# Mutations in a nanobody designed against a YhcH/YjgK/YiaL family protein

The target is a YhcH/YjgK/YiaL family protein from unclassified Bdellovibrionales.

Target sequence: MIYDLQKNWSVYFDSPLWKEIGRFVSSLSADVEEGEHEIGRSGVIGRVSSNQTRSRSGAKPEAHNQFIDIQIVLTGEEIILCQPREFCRTSDPYVSERDVEFFYPDAGIPGVELRLVPGAFAIFYPQDAHTPLLMPRNQAELVKKIVIKVPVGAAI

Starting nanobody, numbered sequentially along the chain: QVQLVESGGGSVQAGGSLRLSCAASGSTSDILVYGWFRQAPGKEREGVAALLIDLDVRYYANSVKGRFTVSLDNAKNTVYLQMNSLKPEDTALYYCAAAEKESLLGLRPENYAYWGQGTQVTVSA

Predicted complex (target, then binder):
Amino acid sequence: MIYDLQKNWSVYFDSPLWKEIGRFVSSLSADVEEGEHEIGRSGVIGRVSSNQTRSRSGAKPEAHNQFIDIQIVLTGEEIILCQPREFCRTSDPYVSERDVEFFYPDAGIPGVELRLVPGAFAIFYPQDAHTPLLMPRNQAELVKKIVIKVPVGAAI
Amino acid sequence: QVQLVESGGGSVQAGGSLRLSCAASGSTSDILVYGWFRQAPGKEREGVAALLIDLDVRYYANSVKGRFTVSLDNAKNTVYLQMNSLKPEDTALYYCAAAEKESLLGLRPENYAYWGQGTQVTVSA
């Protein structure tokens, strides 16, 4: 799991693929069109959408096997909880068609709370169970975000 | 300075495929974005797909994701829209457009300086 400011992208990434993704990230603005963006030729896909933040109560952690998640807020804010996948107990077994497994929420599992704001980024690898779209304040708010999916096989 | 000519429209049954072509001529070396738009009778023109050349980004409206693919043949200065799994809702006049300025608002018609005359696509149930 990585959490940092977008201006620090080159601290973590030096490969041609990640530099290409970095150029795309640098071109993002709050008014980017919602929908699916194919980035380069390696199967990297960014989806821009607007969502309401949700209560932590009953929100399930999720993890992926085939893709690395890059999560970036364009407008608004959200909390994302991240816990080691190995410590989580599966509630919904992995489904390859959606590349997702769900886990029981458990505040007793050690982890981190990430506050995503414009200008920051977070990266979740397959070993990172994450619970996105949580309220930063005790009220549902609209957040515009992009989730960039990077195939694990292309991420070398 | 840029001329765009669409072709490849026609009639097809639902579930079928068509490939639209857009031949670009004139001062094409300054073009940074190509877009496909459509307008059904009684509806506003809507963005379908865009190709950002320098960023090497392609993006699609939610209504066509997974079914349509935009591509560019630089040698022929020709942009394609491959349309698969066509639905009656895809019936429209399809326009090719081009711009000299890159923008991630590529589904907004006001960002495009050059337009083709359009090619009709009709999808029957």

All structures and binding changes described here are computed predictions, not measurements.

## 1. L104S and G106T

With L104S and G106T in CDR3, the mutant ranks far better than the starting nanobody and becomes the running best. The model cannot place the starting design reliably, but now binder S104 rests against target loop residues L28 and V32 and hydrogen-bonds to the backbone and side chain of target S29. Binder T106 only grazes target E33. A small hydroxyl side chain may suit this loop better than leucine, although the two mutations' effects cannot be separated.

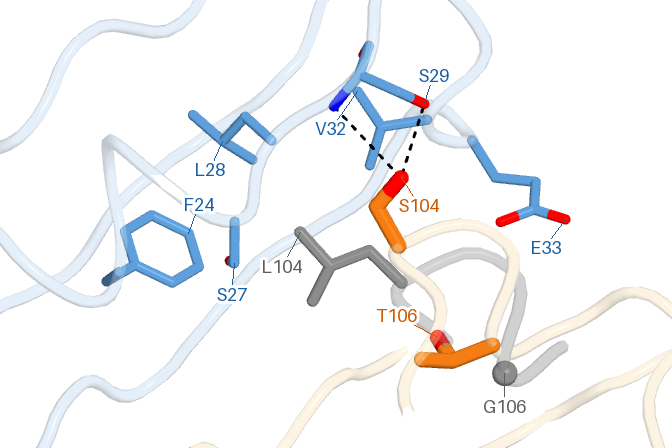
L104S and G106T near target L28, S29, V32 and E33, with old side chains in gray, new ones in orange and target residues in blue. Each close-up shows one of several predicted models, with close polar atoms joined by dashes; the discussion ignores those that don't recur across predictions.

## 2. L55V

The CDR2 mutation L55V makes the nanobody far less likely to bind, by the model, and is discarded. Binder L55 lies against R23 in the target helix, whereas the valine mutant has no dependable placement. Valine is shorter and may fail to reach the aliphatic part of the arginine.

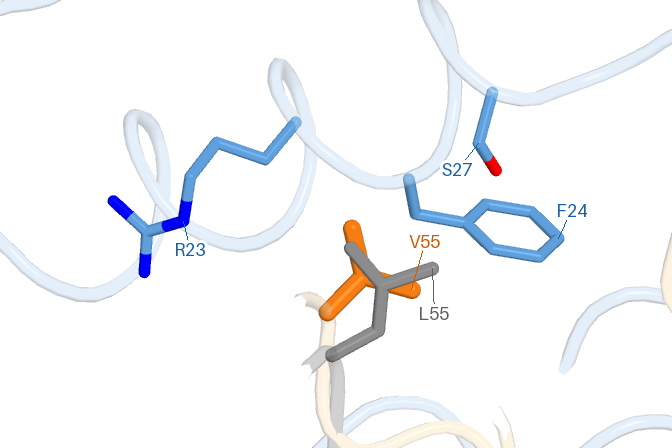
L55V beside target R23, F24 and S27.

## 3. V57M

V57M, also in CDR2, ranks far worse than the running best, so valine stays. Binder V57 nestles against target F24, H37 and I39, where helix meets strand, and with methionine the model finds no convincing complex. Both residues are hydrophobic, which suggests that this patch needs a compact shape as well.

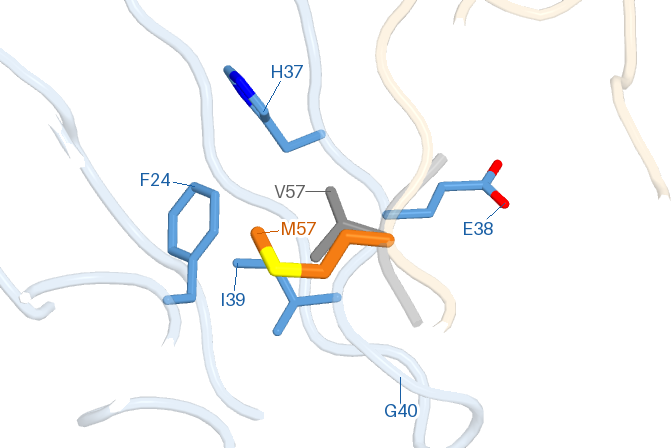
V57M superimposed on the earlier pose, with target F24, H37 and I39.

## 4. L107V

Shortening a CDR3 side chain through L107V gives a mutant that ranks better and is carried forward. Leucine only brushes target E33, while valine packs against it and hydrogen-bonds to it through the binder's main chain. The smaller residue may let the loops sit closer together.

Elsewhere, binder L105 gains a backbone hydrogen bond with target E33, binder S104 bonds to the backbone of target S27, and framework K65 forms a salt bridge with target E36. Binder D56 also leaves the vicinity of the like-charged target E20. These changes appear to outweigh the loss of binder Y59's contact with target G35 and binder Y60's backbone bond with target E36.

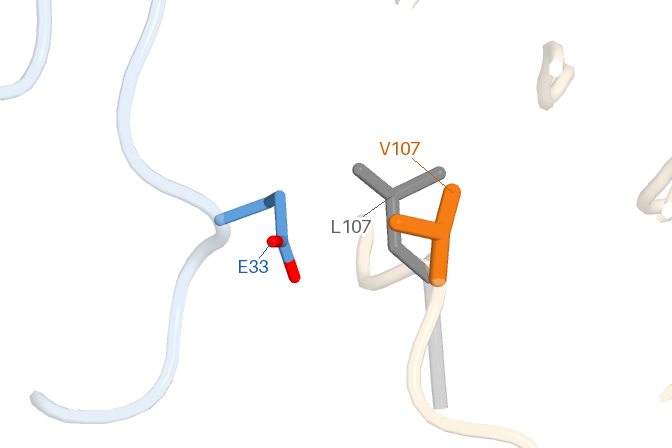
L107V next to target E33.

## 5. S104T and T106N

Combining S104T and T106N in CDR3 leaves the ranking about the same, and neither is adopted. Binder S104 hydrogen-bonds to target S27 and S29 and touches V32, whereas T104 leans on target D31 instead. At binder position 106, threonine's packing against target D31 gives way to faint contact with D31 and E33. This pair of small polar replacements seems to be tolerated despite the lost hydrogen bonds.

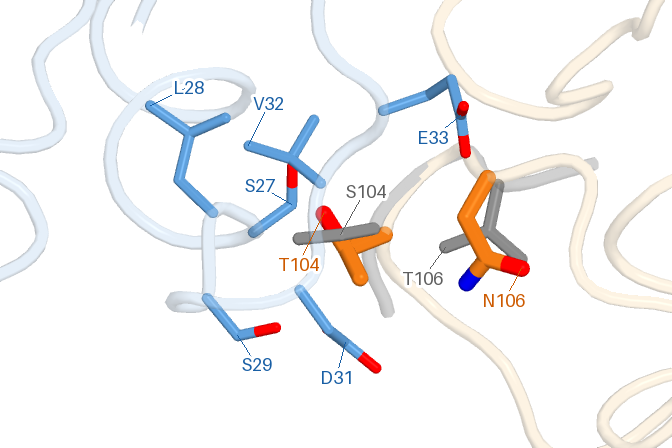
S104T and T106N with target S27, S29, D31, V32 and E33.

## 6. V57D and S104G

The mutant carrying V57D in CDR2 and S104G in CDR3 is far less likely to bind, by the model, and is set aside. In the running best, binder V57 contacts target F24 and I39, and binder S104 bonds to target S27 and S29. The mutant cannot be positioned with any certainty. Aspartate would bring a charge to a hydrophobic patch and glycine removes a hydroxyl, so either could be responsible.

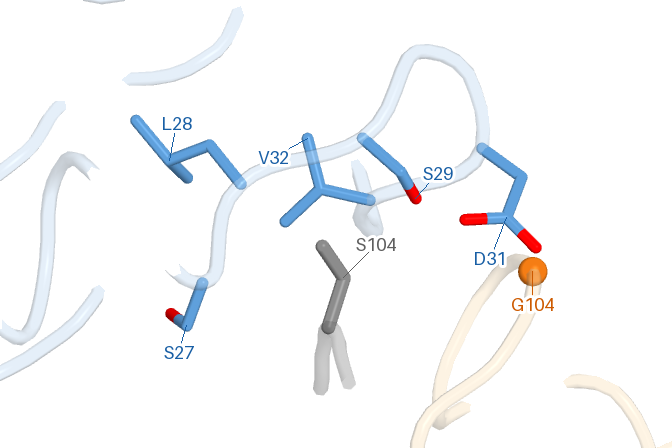
S104G superimposed on the earlier pose, with target S27, S29 and V32.

## 7. D56E and S103Y

D56E in CDR2 and S103Y in CDR3 together rank worse, leaving the running best unchanged. Binder E56 keeps the aspartate's backbone hydrogen bond with target G40 and its salt bridge with R41. Binder S103 skims target S27 and S29, and tyrosine skims only S27. Nearby, binder R58 stops packing against target R41, perhaps disturbed by the longer glutamate, but the contacts do not clearly explain the decline.

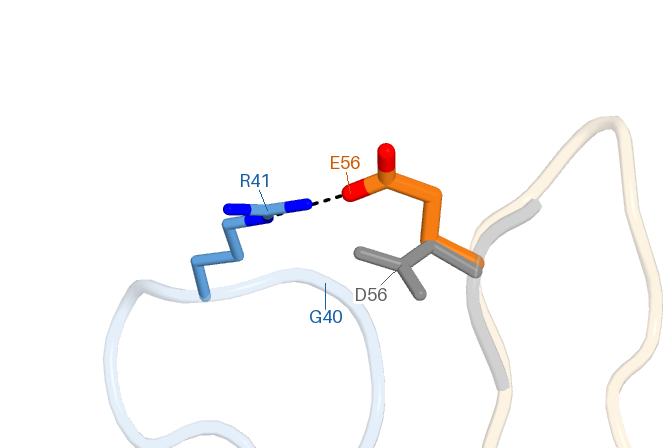
D56E beside target G40 and R41.

## 8. S104G and R108M

With S104G and R108M in CDR3, the nanobody ranks far worse, and both are dropped. Binder R108 forms salt bridges with target D31 and E33 and bonds to the D31 backbone, while binder S104 bonds to target S27 and S29. Neither replacement keeps a consistent contact. The nanobody shifts, separating its L55, V57 and K65 from target R23, I39 and E36, respectively. Losing a positive charge beside an acidic loop is a plausible cause, though glycine may contribute.

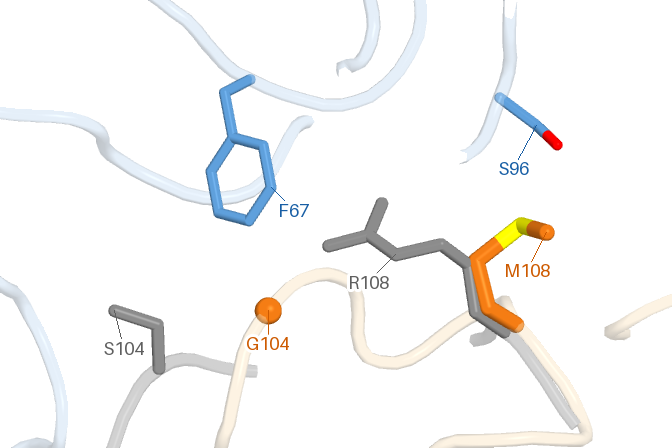
S104G and R108M, with the old binder superimposed on the new pose and target F67 and S96 drawn.

## 9. Y59E

By the model, Y59E in CDR2 makes binding far less likely, so tyrosine is retained. Binder Y59 lies against target E33 and H37, and the mutant has no well-defined binding mode. Glutamate removes the broad aromatic surface and would probably be repelled by target E33.

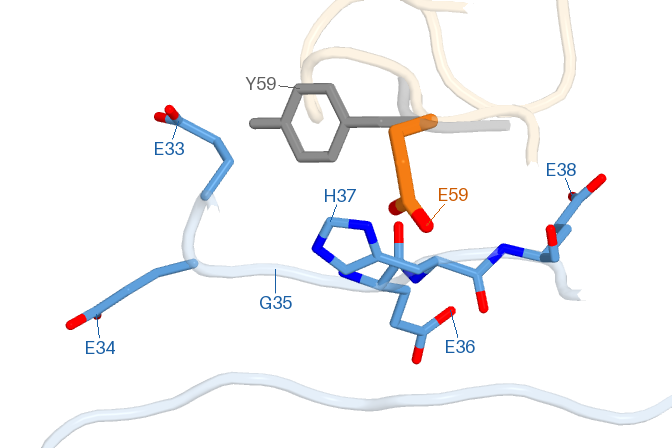
Y59E superimposed on the earlier pose, with target residues E33 through E38.

## 10. D56T and V107K

Pairing D56T in CDR2 with V107K in CDR3 yields a mutant that ranks far worse and is not kept. In the running best, binder D56 engages target G40 and R41, and binder V107 engages target E33. No reliable complex emerges after the change. Threonine cannot form the salt bridge to R41, and lysine, although opposite in charge to E33, may be too long for its position. The share of each is unknown.

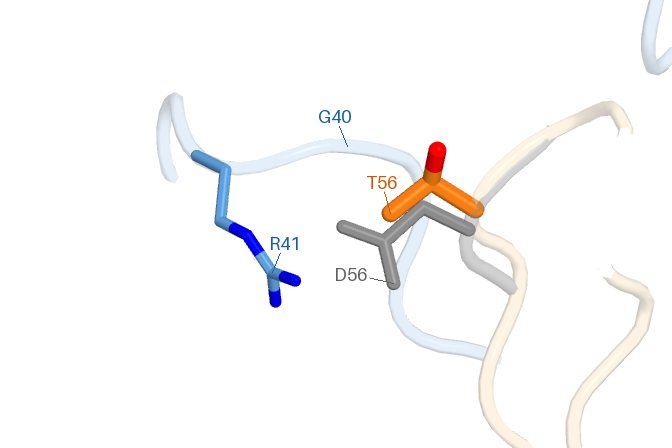
D56T beside target G40 and R41.

## 11. V33L and E102Q

V33L in CDR1 and E102Q in CDR3 make the nanobody more likely to bind, by the model, and this mutant becomes the running best. Binder E102 sits near the similarly charged target D31, whereas neutral Q102 has no persistent target contact. Binder position 33 makes no stable contact as either valine or leucine, and binder V57 loses its packing against target I39. Relief of charge repulsion is the simplest interpretation, but an indirect effect of V33L cannot be excluded.

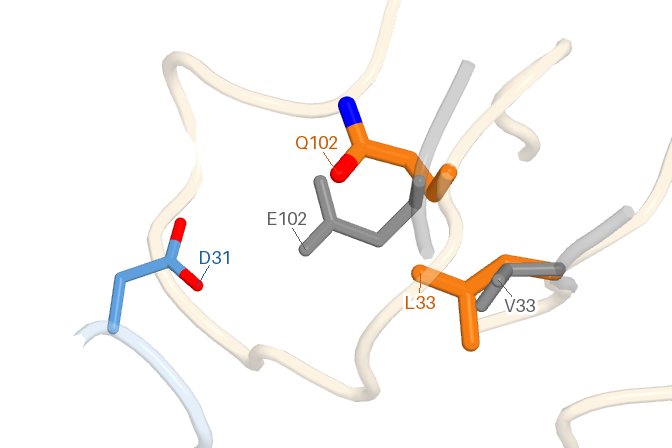
E102Q and V33L, shown with target D31.

## 12. V107F

The CDR3 mutant V107F ranks far worse, and valine remains. Binder V107 meets target E33 through packing and a main-chain hydrogen bond, but with phenylalanine the model cannot settle on a placement. Since valine also outranks leucine here, extra bulk probably obstructs the close approach to E33.

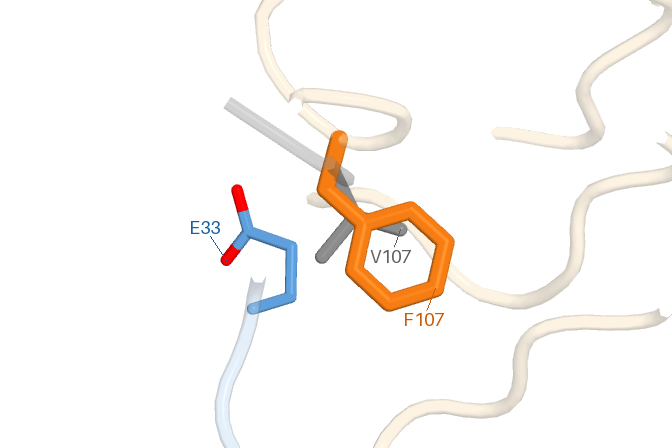
V107F next to target E33.

## 13. R58Q

Binding is far less likely, by the model, after R58Q in CDR2, which is rejected. Binder R58 pairs backbone to backbone with target strand residue E38, forms a salt bridge with it and hydrogen-bonds to the backbone of target G40. It also packs against target E38 and R41, despite sharing the latter's charge. The glutamine mutant lacks a credible bound position, suggesting that arginine's reach and attraction to E38 outweigh any repulsion from R41.

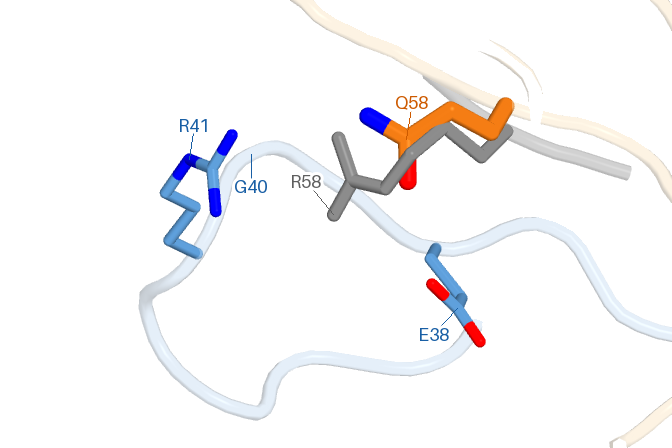
R58Q among target E38, G40 and R41.

## 14. S104E

S104E in CDR3 ranks worse and is not carried forward. In the current running best, binder S104 makes only light contact with target S27, L28, S29, D31 and V32. Glutamate forms a hydrogen bond to target S29, but neighboring binder L105 loses its backbone bond with target E33. A longer, negative side chain near target D31 may push CDR3 out of register.

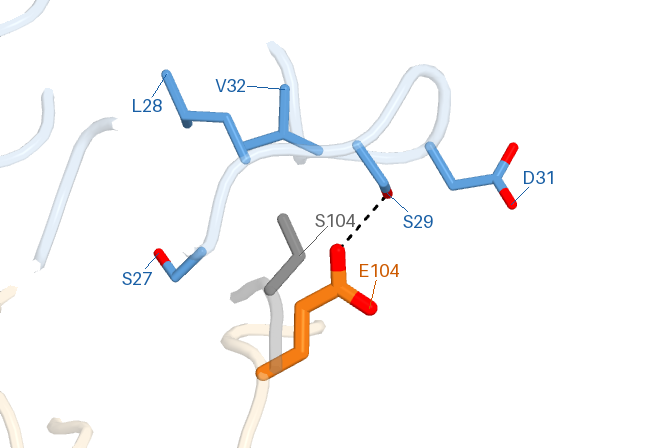
S104E with target S27, L28, S29, D31 and V32.

## 15. S104V and R108Y

The CDR3 combination of S104V and R108Y ranks far worse, so the running best stands. Binder V104 packs against target V32, where serine's contact is slight. Binder Y108, however, merely brushes target D31 and lacks arginine's salt bridges to D31 and E33. The nanobody moves, losing the Y59 packing and L105 backbone bond with target E33, along with the K65 salt bridge to target E36. As in mutant 8, the missing positive charge is a likely cause, but position 104 changes too.

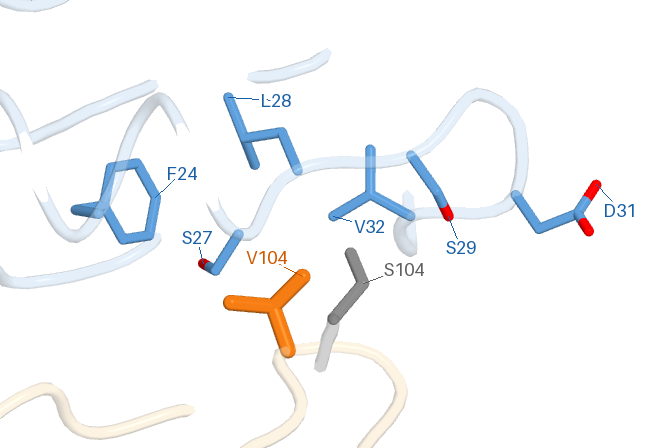
S104V with target F24, S27, L28, S29, D31 and V32.

## The resulting design and the target's preferences

The best design overall is mutant 11, which carries V33L, E102Q, L104S, G106T and L107V and ranks far better than the starting nanobody.

Final sequence: QVQLVESGGGSVQAGGSLRLSCAASGSTSDILLYGWFRQAPGKEREGVAALLIDLDVRYYANSVKGRFTVSLDNAKNTVYLQMNSLKPEDTALYYCAAAEKQSSLTVRPENYAYWGQGTQVTVSA

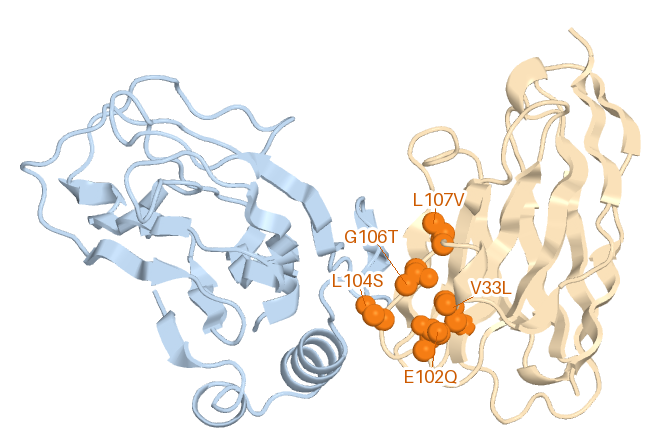
The whole final complex, with the target in pale blue, the binder in pale orange and side chains that differ from the start as orange spheres.

The predictions favor a binder that uses CDR2 to cover the target's helix and adjoining strand. They prefer leucine's reach at 55 against target R23, aspartate at 56 opposite target R41, and a compact hydrophobic residue at 57 against target F24 and H37. Arginine at 58 pairs with target E38, and an aromatic ring at 59 covers target E33 and H37. Framework Y60 and K65 add contacts with target E38 and E36, though neither is tested by mutation.

Against the target's acidic D31 and E33 loop, the predictions favor a CDR3 with a small polar residue at 104, valine at 107 and an intact backbone bond from L105 to target E33. A neutral residue at 102, a small polar one at 106 and arginine at 108 also appear suitable, although that evidence comes from paired mutations. The changes to avoid, by the model, are negative charge at binder positions 59 and 104, extra bulk at 57 and 107, a shorter side chain at 55, and removal of the arginine at 58 or, probably, at 108.